The target is a MoaD/ThiS family protein from Caldalkalibacillus.

Target sequence (residues written without a prefix): MHIYLRAYGHLEHYLQQGEYAGDDQQWVKLKTDSLSIKSIIRSLGIPDQEVCFLVRNGEFMDWDEQVQEGDRIELIPPIEGG

Starting antibody Fv (heavy chain H: and light chain L:, each numbered sequentially): VH: QVQLQESGPGLVAPSQSLSITCTVSGFSLTNYRVNWVRQPPGKGLEWLGMISVSGSTYYNSALKSRLSISKDNSKSQVFLKMNSLHTDDTARYYCARVEAGFLPYWGQGTTLTVSS VL: DIVLTQSPASLSASVGETVTITCRASGNIRGVLAWYQQKQGKSPQLLVYYVILLADGVPSRFSGSGSGTQYSLKINSLQPDDFGSYYCQHKDNTSGTFGGGTKLEIK

A model of the two together, with the target as the first chain:
Amino acid sequence: MHIYLRAYGHLEHYLQQGEYAGDDQQWVKLKTDSLSIKSIIRSLGIPDQEVCFLVRNGEFMDWDEQVQEGDRIELIPPIEGG
Amino acid sequence: QVQLQESGPGLVAPSQSLSITCTVSGFSLTNYRVNWVRQPPGKGLEWLGMISVSGSTYYNSALKSRLSISKDNSKSQVFLKMNSLHTDDTARYYCARVEAGFLPYWGQGTTLTVSS
Amino acid sequence: DIVLTQSPASLSASVGETVTITCRASGNIRGVLAWYQQKQGKSPQLLVYYVILLADGVPSRFSGSGSGTQYSLKINSLQPDDFGSYYCQHKDNTSGTFGGGTKLEIK
């Protein structure tokens, strides 16, 4: 199964090893056998607390929702700070 | 390069219907959501609605009975229809593409005037 | 439905001043808030999203803050190009409410 990931802020460095996704250049194409977004994020070495929001195909996604073939998922870091 | 362009009738009589087309390029409507926003002269931005990648639609609750959004993925077009126009519907109408849940890409907008 | 109240509705300031614009939500929006700038006659431009993340090309003199129901946009050292209107927005999967706007004018 293939999905597409994009990360924002400091999370960008976790995706530097990923495959380049065509002409958009902002998406990483990932091959995975997992349906769990939590498991996929952990497999990238990202601690759970470093992702605050998940956006799947332009919609906010709960952590227990399953991914599907071709999903475009955006990882948003915690918004604390300043 | 991501682009959106609105086109519409410019001038419409009251009680008539509005139809505006958003033509997009540089991305596929199967991958990105599109929103519609309007702005009356000298006033603020008003969110009208949006269409998901799957074609599900959501509307501003105050306008829902008069609005319809649809798209044609193969033509790269999103359509806004509004019925029963009133002079208060005079505004600049924008389409915009979602990224990370918000709207970094906007069309230039098209002006609708509702006047006898 | 979430309602966003911006203050002030209008603001006069001089080049080089620092200004703060506020956006209050009628309920907890958990930081799902963006700020847009609109110069007269132009389309809105995204400035800040998720409270603190700057959109591409936005200078660091813009900064956002807040949590829960209270949010702010701060503009340090105003430039002539910063005058115009500013809008906050909250979105969820079914709506995309804007605040009423703040017009920033040259003094």

All structures and binding outcomes here come from prediction, and none has been measured.

In trial 1, L:Gly31→Trp yields a far looser predicted binder. The glycine in CDR-L1 only grazes Ile79, and with tryptophan there the antibody cannot be placed reliably on the target. The large ring may not fit, or the loop may need glycine's backbone freedom. The starting design remains the parent.

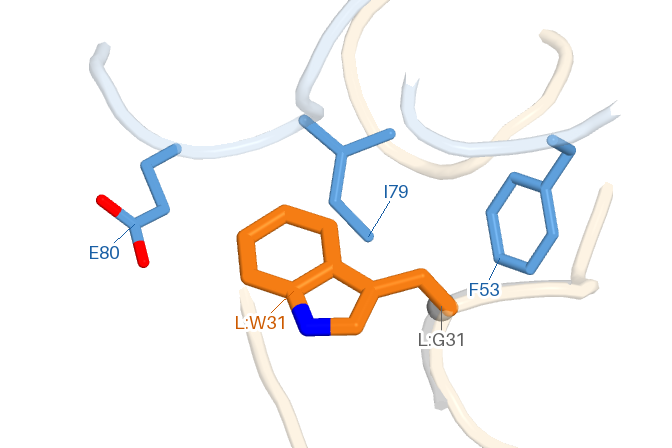
L:Gly31→Trp laid onto the parent's pose near Phe53, Ile79 and Glu80, with the old residue gray, the new one orange and the target blue. Dashes in these pictures mark polar contacts in a single prediction; the description keeps to bonds found in a majority of the models.

For trial 2, the calculations indicate that H:Val98→Leu/L:Asn93→Gly strongly disfavors complex formation. H:Val98 just brushes Gly58, whereas L:Asn93 in CDR-L3 lies against Glu59 and Phe60 and hydrogen-bonds to the Phe60 backbone. No dependable pose emerges. Losing the amide is a plausible cause, but the replacements cannot be separated.

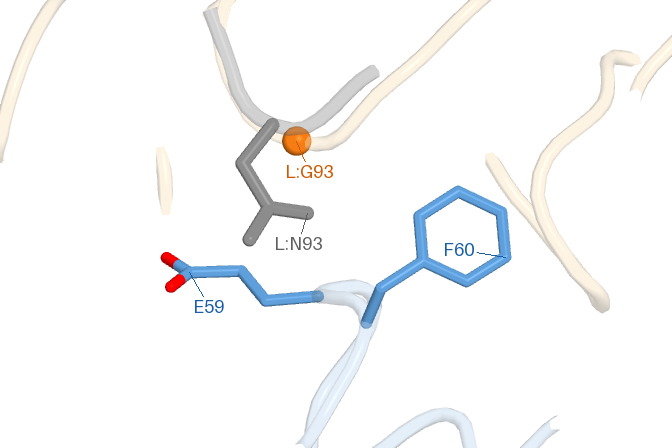
L:Asn93→Gly laid onto the parent's pose beside Glu59 and Phe60.

Following H:Ala100→Tyr in trial 3, the antibody is expected to bind much more weakly. This CDR-H3 alanine rests against Tyr8 while its backbone hydrogen-bonds to Glu74. The tyrosine variant has no convincing pose, which suggests little spare room where the main chain comes so close to the target.

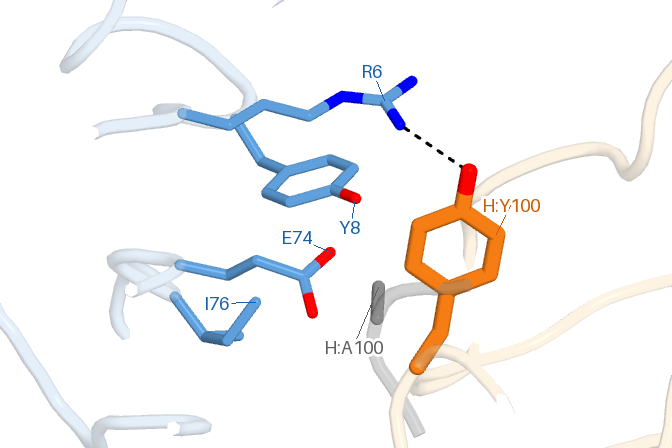
H:Ala100→Tyr with Arg6, Tyr8, Glu74 and Ile76.

Trial 4, H:Gly101→Trp, gives a much looser modelled binder. The glycine, also in CDR-H3, makes slight contact with Val55, and tryptophan leaves the binding mode uncertain. Its broad, rigid ring is probably a poor match for the space available.

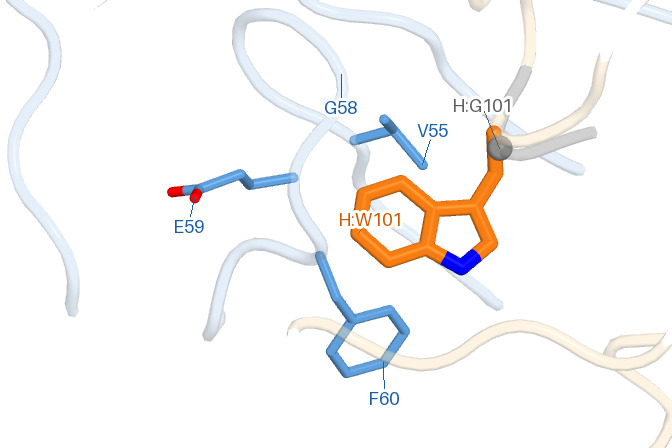
H:Gly101→Trp with Val55, Gly58, Glu59 and Phe60.

In trial 5, H:Ser52→Ala/L:Asn93→Gln is computed to disfavor the complex heavily, and no reliable pose is found. The CDR-H2 serine only skims Glu59. Glutamine keeps asparagine's amide but carries it one carbon farther out, which could spoil the hydrogen bond to Phe60, though the serine replacement may also contribute.

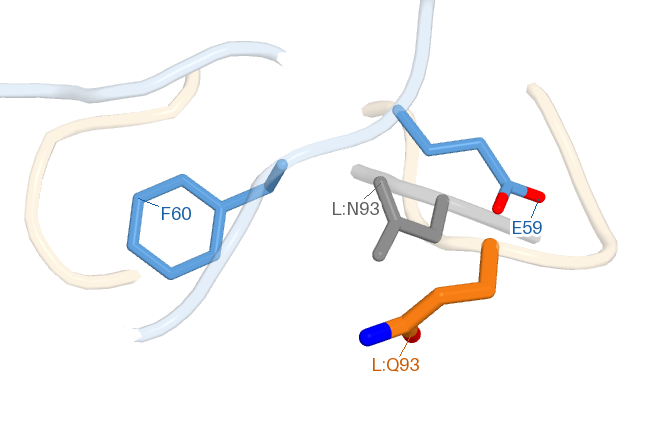
L:Asn93→Gln beside Glu59 and Phe60.

With L:Asn93→Tyr alone in trial 6, predicted binding is far weaker. The asparagine's fit against Glu59 and Phe60 gives way to an unresolved pose, and this time one replacement is responsible. An aromatic ring apparently cannot stand in for a short amide that reaches the target's backbone.

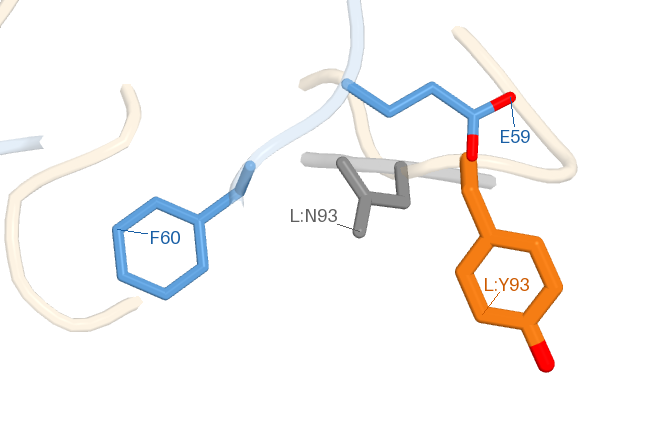
L:Asn93→Tyr beside Glu59 and Phe60.

Trial 7, H:Glu99→Asp, yields a tighter predicted binder. Glutamate at this CDR-H3 position lies along Arg6 and forms a salt bridge with it. Aspartate gives up the packing but keeps the bridge. The shorter side chain may hold the charge in place with less flexibility to lose. This variant becomes the parent.

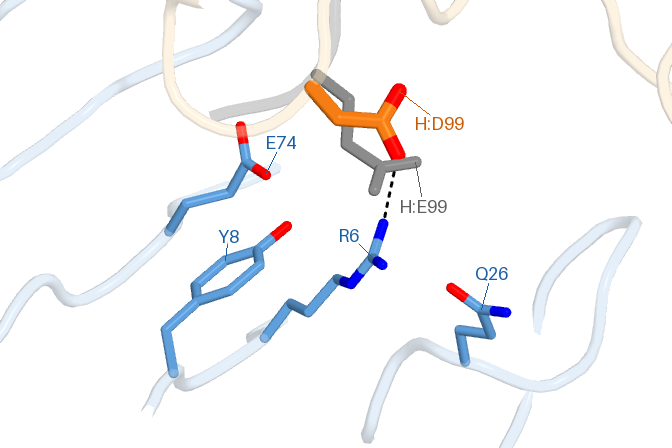
H:Glu99→Asp with Arg6, Tyr8, Gln26 and Glu74.

For trial 8, the calculations say H:Val53→Gln/L:Arg30→Tyr strongly disfavors binding. In CDR-H2, valine's faint contact with Asn57 becomes real packing plus a hydrogen bond to its backbone. In CDR-L1, tyrosine grazes Phe53 and Ile79 just as arginine does. These contacts do not explain the loss, and the parent is kept.

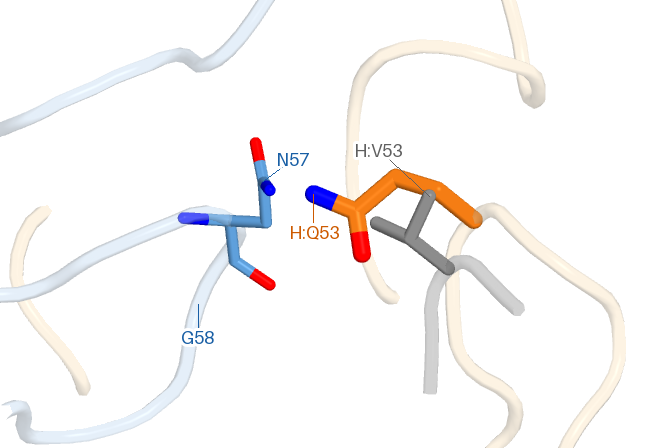
H:Val53→Gln near Asn57 and Gly58.

Following H:Asp99→Glu/L:Val32→Leu in trial 9, the antibody is expected to bind more weakly. The salt bridge to Arg6 persists, and leucine sits against Phe53 and Phe60 as the CDR-L1 valine does. Undoing trial 7 could account for the decline, so leucine's own effect is unknown.

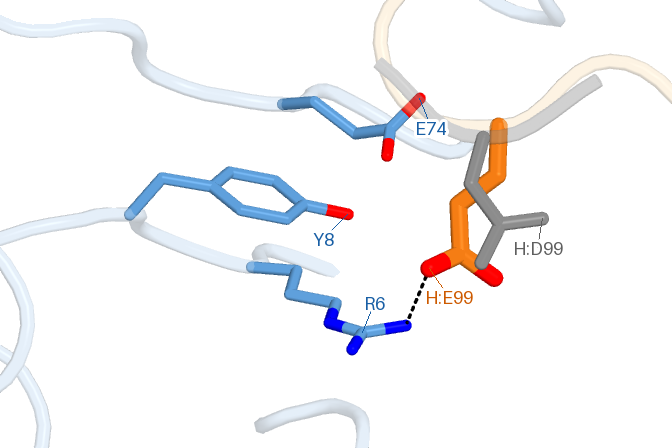
H:Asp99→Glu with Arg6, Tyr8 and Glu74.

Trial 10, H:Asn31→Asp/H:Asp99→Asn, gives a looser modelled binder. In CDR-H1, H:Asp31 turns a hydrogen bond with Arg72 into a salt bridge, while the neutral H:Asn99 loses its bridge to Arg6 and hydrogen-bonds to Tyr8 and Glu74 instead. Hydrogen bonds from the H:Ser28 backbone to Asp23 and from H:Tyr32 to Asp24 also disappear, as does a close approach of like charges between H:Arg97 and Arg6. The Arg6 bridge may be the more valuable one, but neither replacement is isolated.

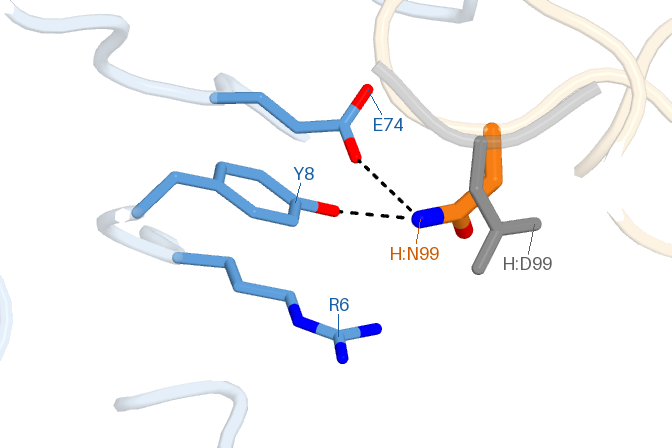
H:Asp99→Asn with Arg6, Tyr8 and Glu74.

In trial 11, L:Tyr49→Phe is computed to favor complex formation. This framework residue leans on Tyr8 both before and after, so the contacts alone do not show why. Possibly the hydroxyl costs something to shield from water and gains nothing in return. The replacement joins H:Asp99 in the new parent.

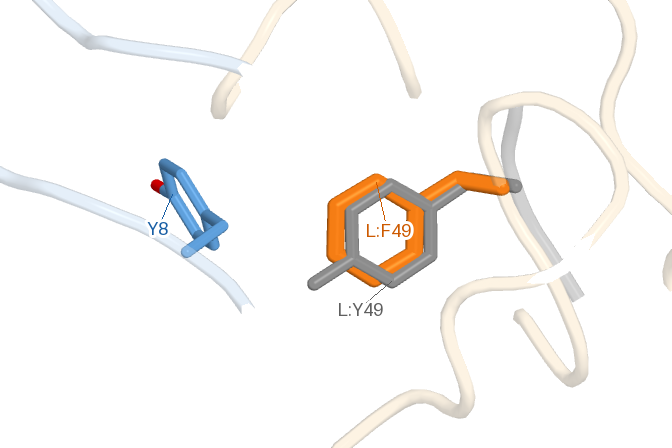
L:Tyr49→Phe next to Tyr8.

After L:Tyr50→Leu/L:Val51→Phe in trial 12, predicted binding is much weaker. In the parent's CDR-L2, the tyrosine spans Phe53, Phe60 and Ile76, and the valine meets Ile79. The variant has no trustworthy pose. Either removing a ring from this hydrophobic patch or forcing one in next door could be responsible.

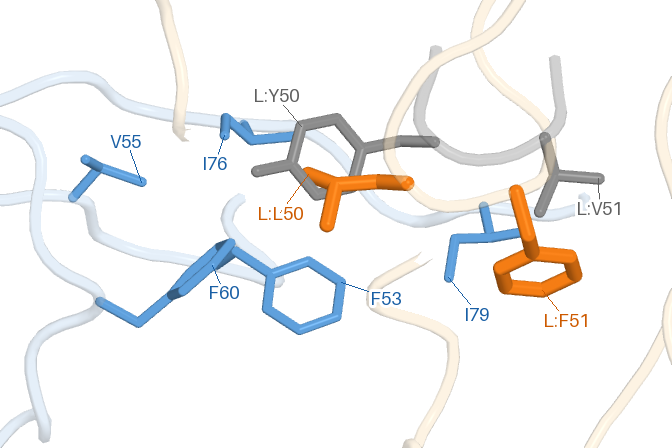
L:Tyr50→Leu/L:Val51→Phe with Phe53, Val55, Phe60, Ile76 and Ile79.

Trial 13, H:Tyr105→Phe, yields a predicted binder about equivalent to the parent. The tyrosine at the end of CDR-H3 hardly reaches Gln26, and phenylalanine makes no consistent contact. The hydroxyl seems to matter little here, and the replacement is not carried forward.

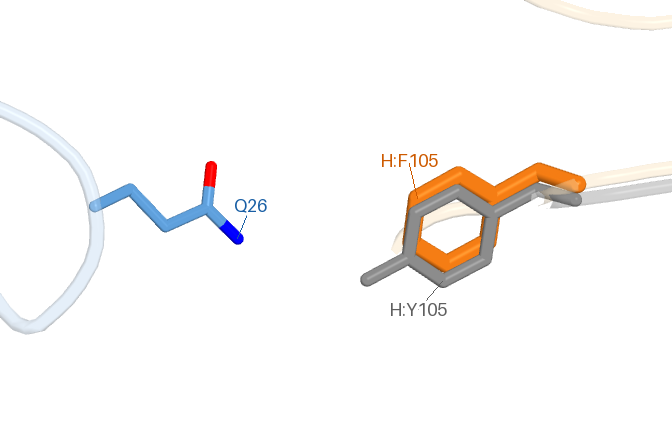
H:Tyr105→Phe near Gln26.

For trial 14, the calculations indicate that H:Tyr32→Val strongly disfavors the complex. This CDR-H1 tyrosine lies against Trp27 and hydrogen-bonds to it, while valine makes no lasting contact with the target. It is presumably too short, and it has no polar group to offer.

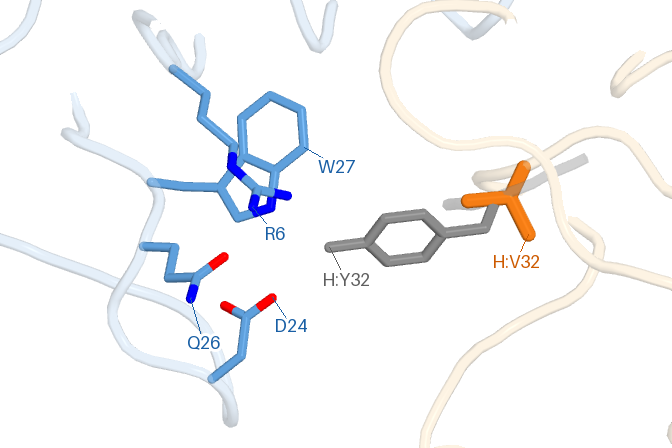
H:Tyr32→Val with Arg6, Asp24, Gln26 and Trp27.

Following L:Val32→Ala in trial 15, the antibody is expected to bind more weakly. Valine nestles against Phe53 and Phe60, but alanine only brushes them. Removing the two methyl groups probably leaves a gap beside the rings.

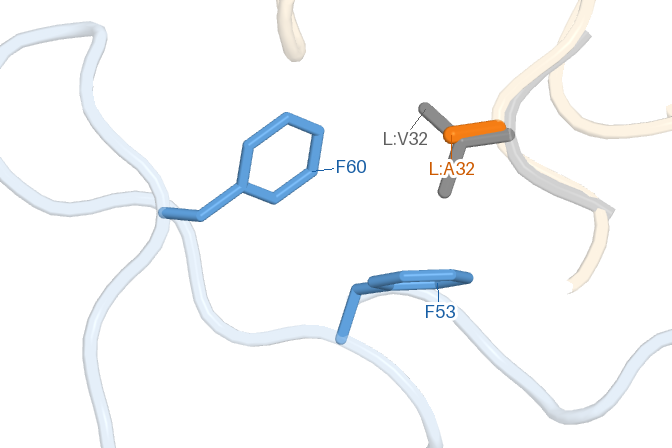
L:Val32→Ala beside Phe53 and Phe60.

Trial 16, H:Ala100→Arg, gives a far looser modelled binder. Alanine's contact with Tyr8 and backbone bond to Glu74 are replaced by an uncertain pose. Arginine might seem a natural partner for Glu74, but it is long and would also be near Arg6. Together with trial 3, this points to a size limit.

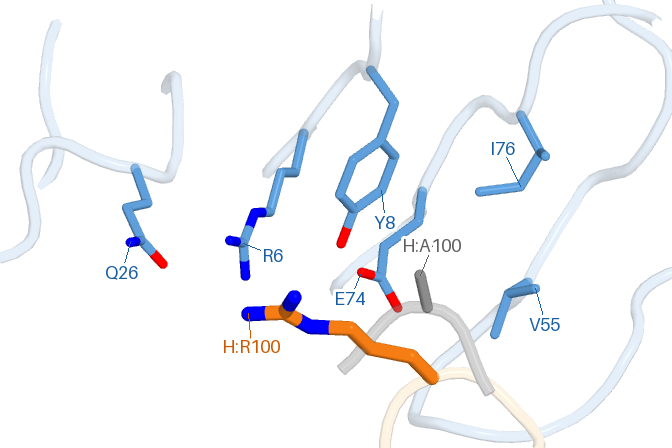
H:Ala100→Arg with Arg6, Tyr8, Glu74 and Ile76.

In trial 17, L:Asp92→Met/L:Asn93→Lys is computed to disfavor binding heavily, again without a credible pose. L:Asp92 has only marginal contact with Phe60, so suspicion falls on the loss of L:Asn93 and its hydrogen bond, even with Glu59 nearby for lysine to pair with. The methionine cannot be ruled out.

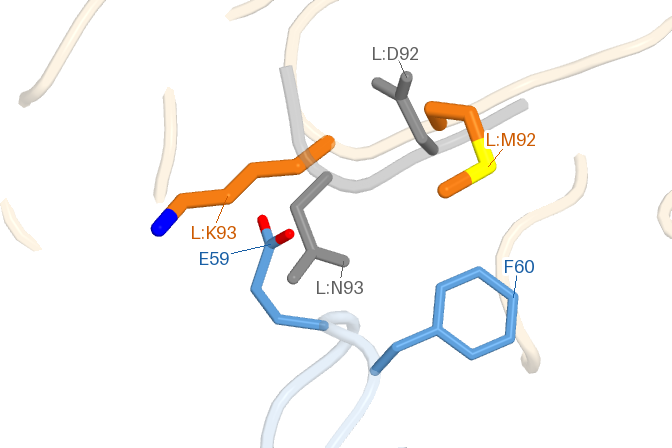
L:Asp92→Met/L:Asn93→Lys beside Glu59 and Phe60.

With H:Gly101→Ile/L:Ser95→Thr in trial 18, predicted binding is stronger. Where glycine only grazes Val55, isoleucine fits against Val55, Glu59 and Phe60, apparently filling a space that does not suit tryptophan. Position L:95 in CDR-L3 has no regular target contact with either residue. Isoleucine is the likelier contributor, although it is not tested alone, and both replacements are kept.

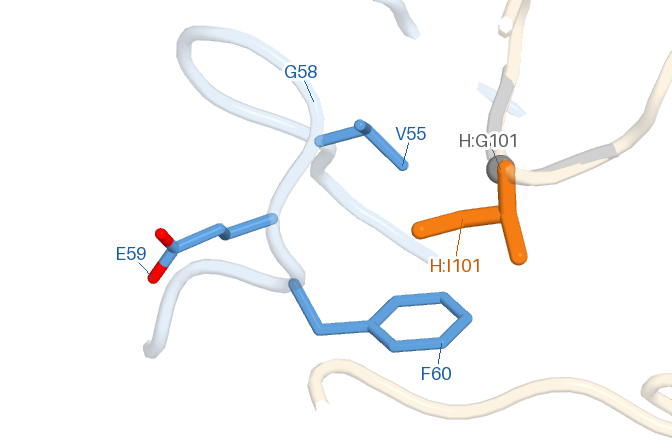
H:Gly101→Ile with Val55, Gly58, Glu59 and Phe60.

The best design overall carries H:Glu99→Asp/H:Gly101→Ile/L:Tyr49→Phe/L:Ser95→Thr. It is predicted to bind far better than the starting antibody, with a confidently modelled interface.

Final sequence: VH: QVQLQESGPGLVAPSQSLSITCTVSGFSLTNYRVNWVRQPPGKGLEWLGMISVSGSTYYNSALKSRLSISKDNSKSQVFLKMNSLHTDDTARYYCARVDAIFLPYWGQGTTLTVSS VL: DIVLTQSPASLSASVGETVTITCRASGNIRGVLAWYQQKQGKSPQLLVFYVILLADGVPSRFSGSGSGTQYSLKINSLQPDDFGSYYCQHKDNTTGTFGGGTKLEIK

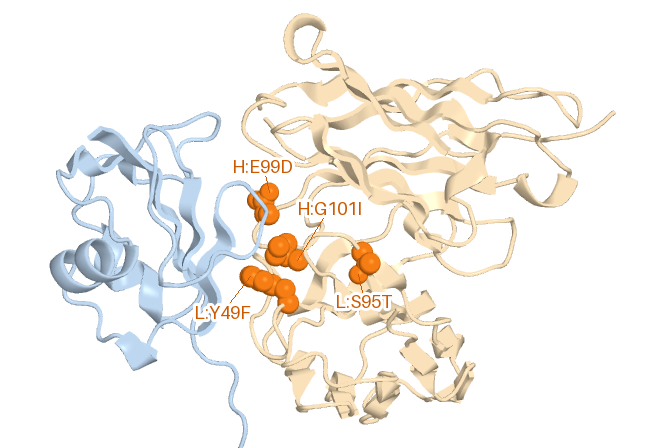
The whole final complex, with the target pale blue, the antibody pale orange and the side chains that differ from the start as orange spheres.

The predictions favor closely fitted nonpolar side chains over the target's Phe53, Val55, Phe60, Ile76 and Ile79. That means valine rather than alanine at L:32, the existing L:Tyr50 and L:Val51, and probably isoleucine at H:101. Against Tyr8, they favor phenylalanine at L:49 and a small alanine at H:100, whose backbone bonds to Glu74.

Among the polar contacts, they favor a short acid at H:99 for Arg6, tyrosine at H:32 for Trp27, and asparagine at L:93 for the Phe60 backbone. The final model also pairs H:Arg33 with Glu59 and H:Arg97 with Asp24, though neither arginine is varied.

They argue against tryptophan at L:31 or H:101, large side chains at H:100, and trimming H:Tyr32 or L:Val32. Every variant that replaces L:Asn93 also fares much worse. A new hydrogen bond or salt bridge is not enough by itself to expect a gain, and the favored replacements mostly refine contacts that are already there.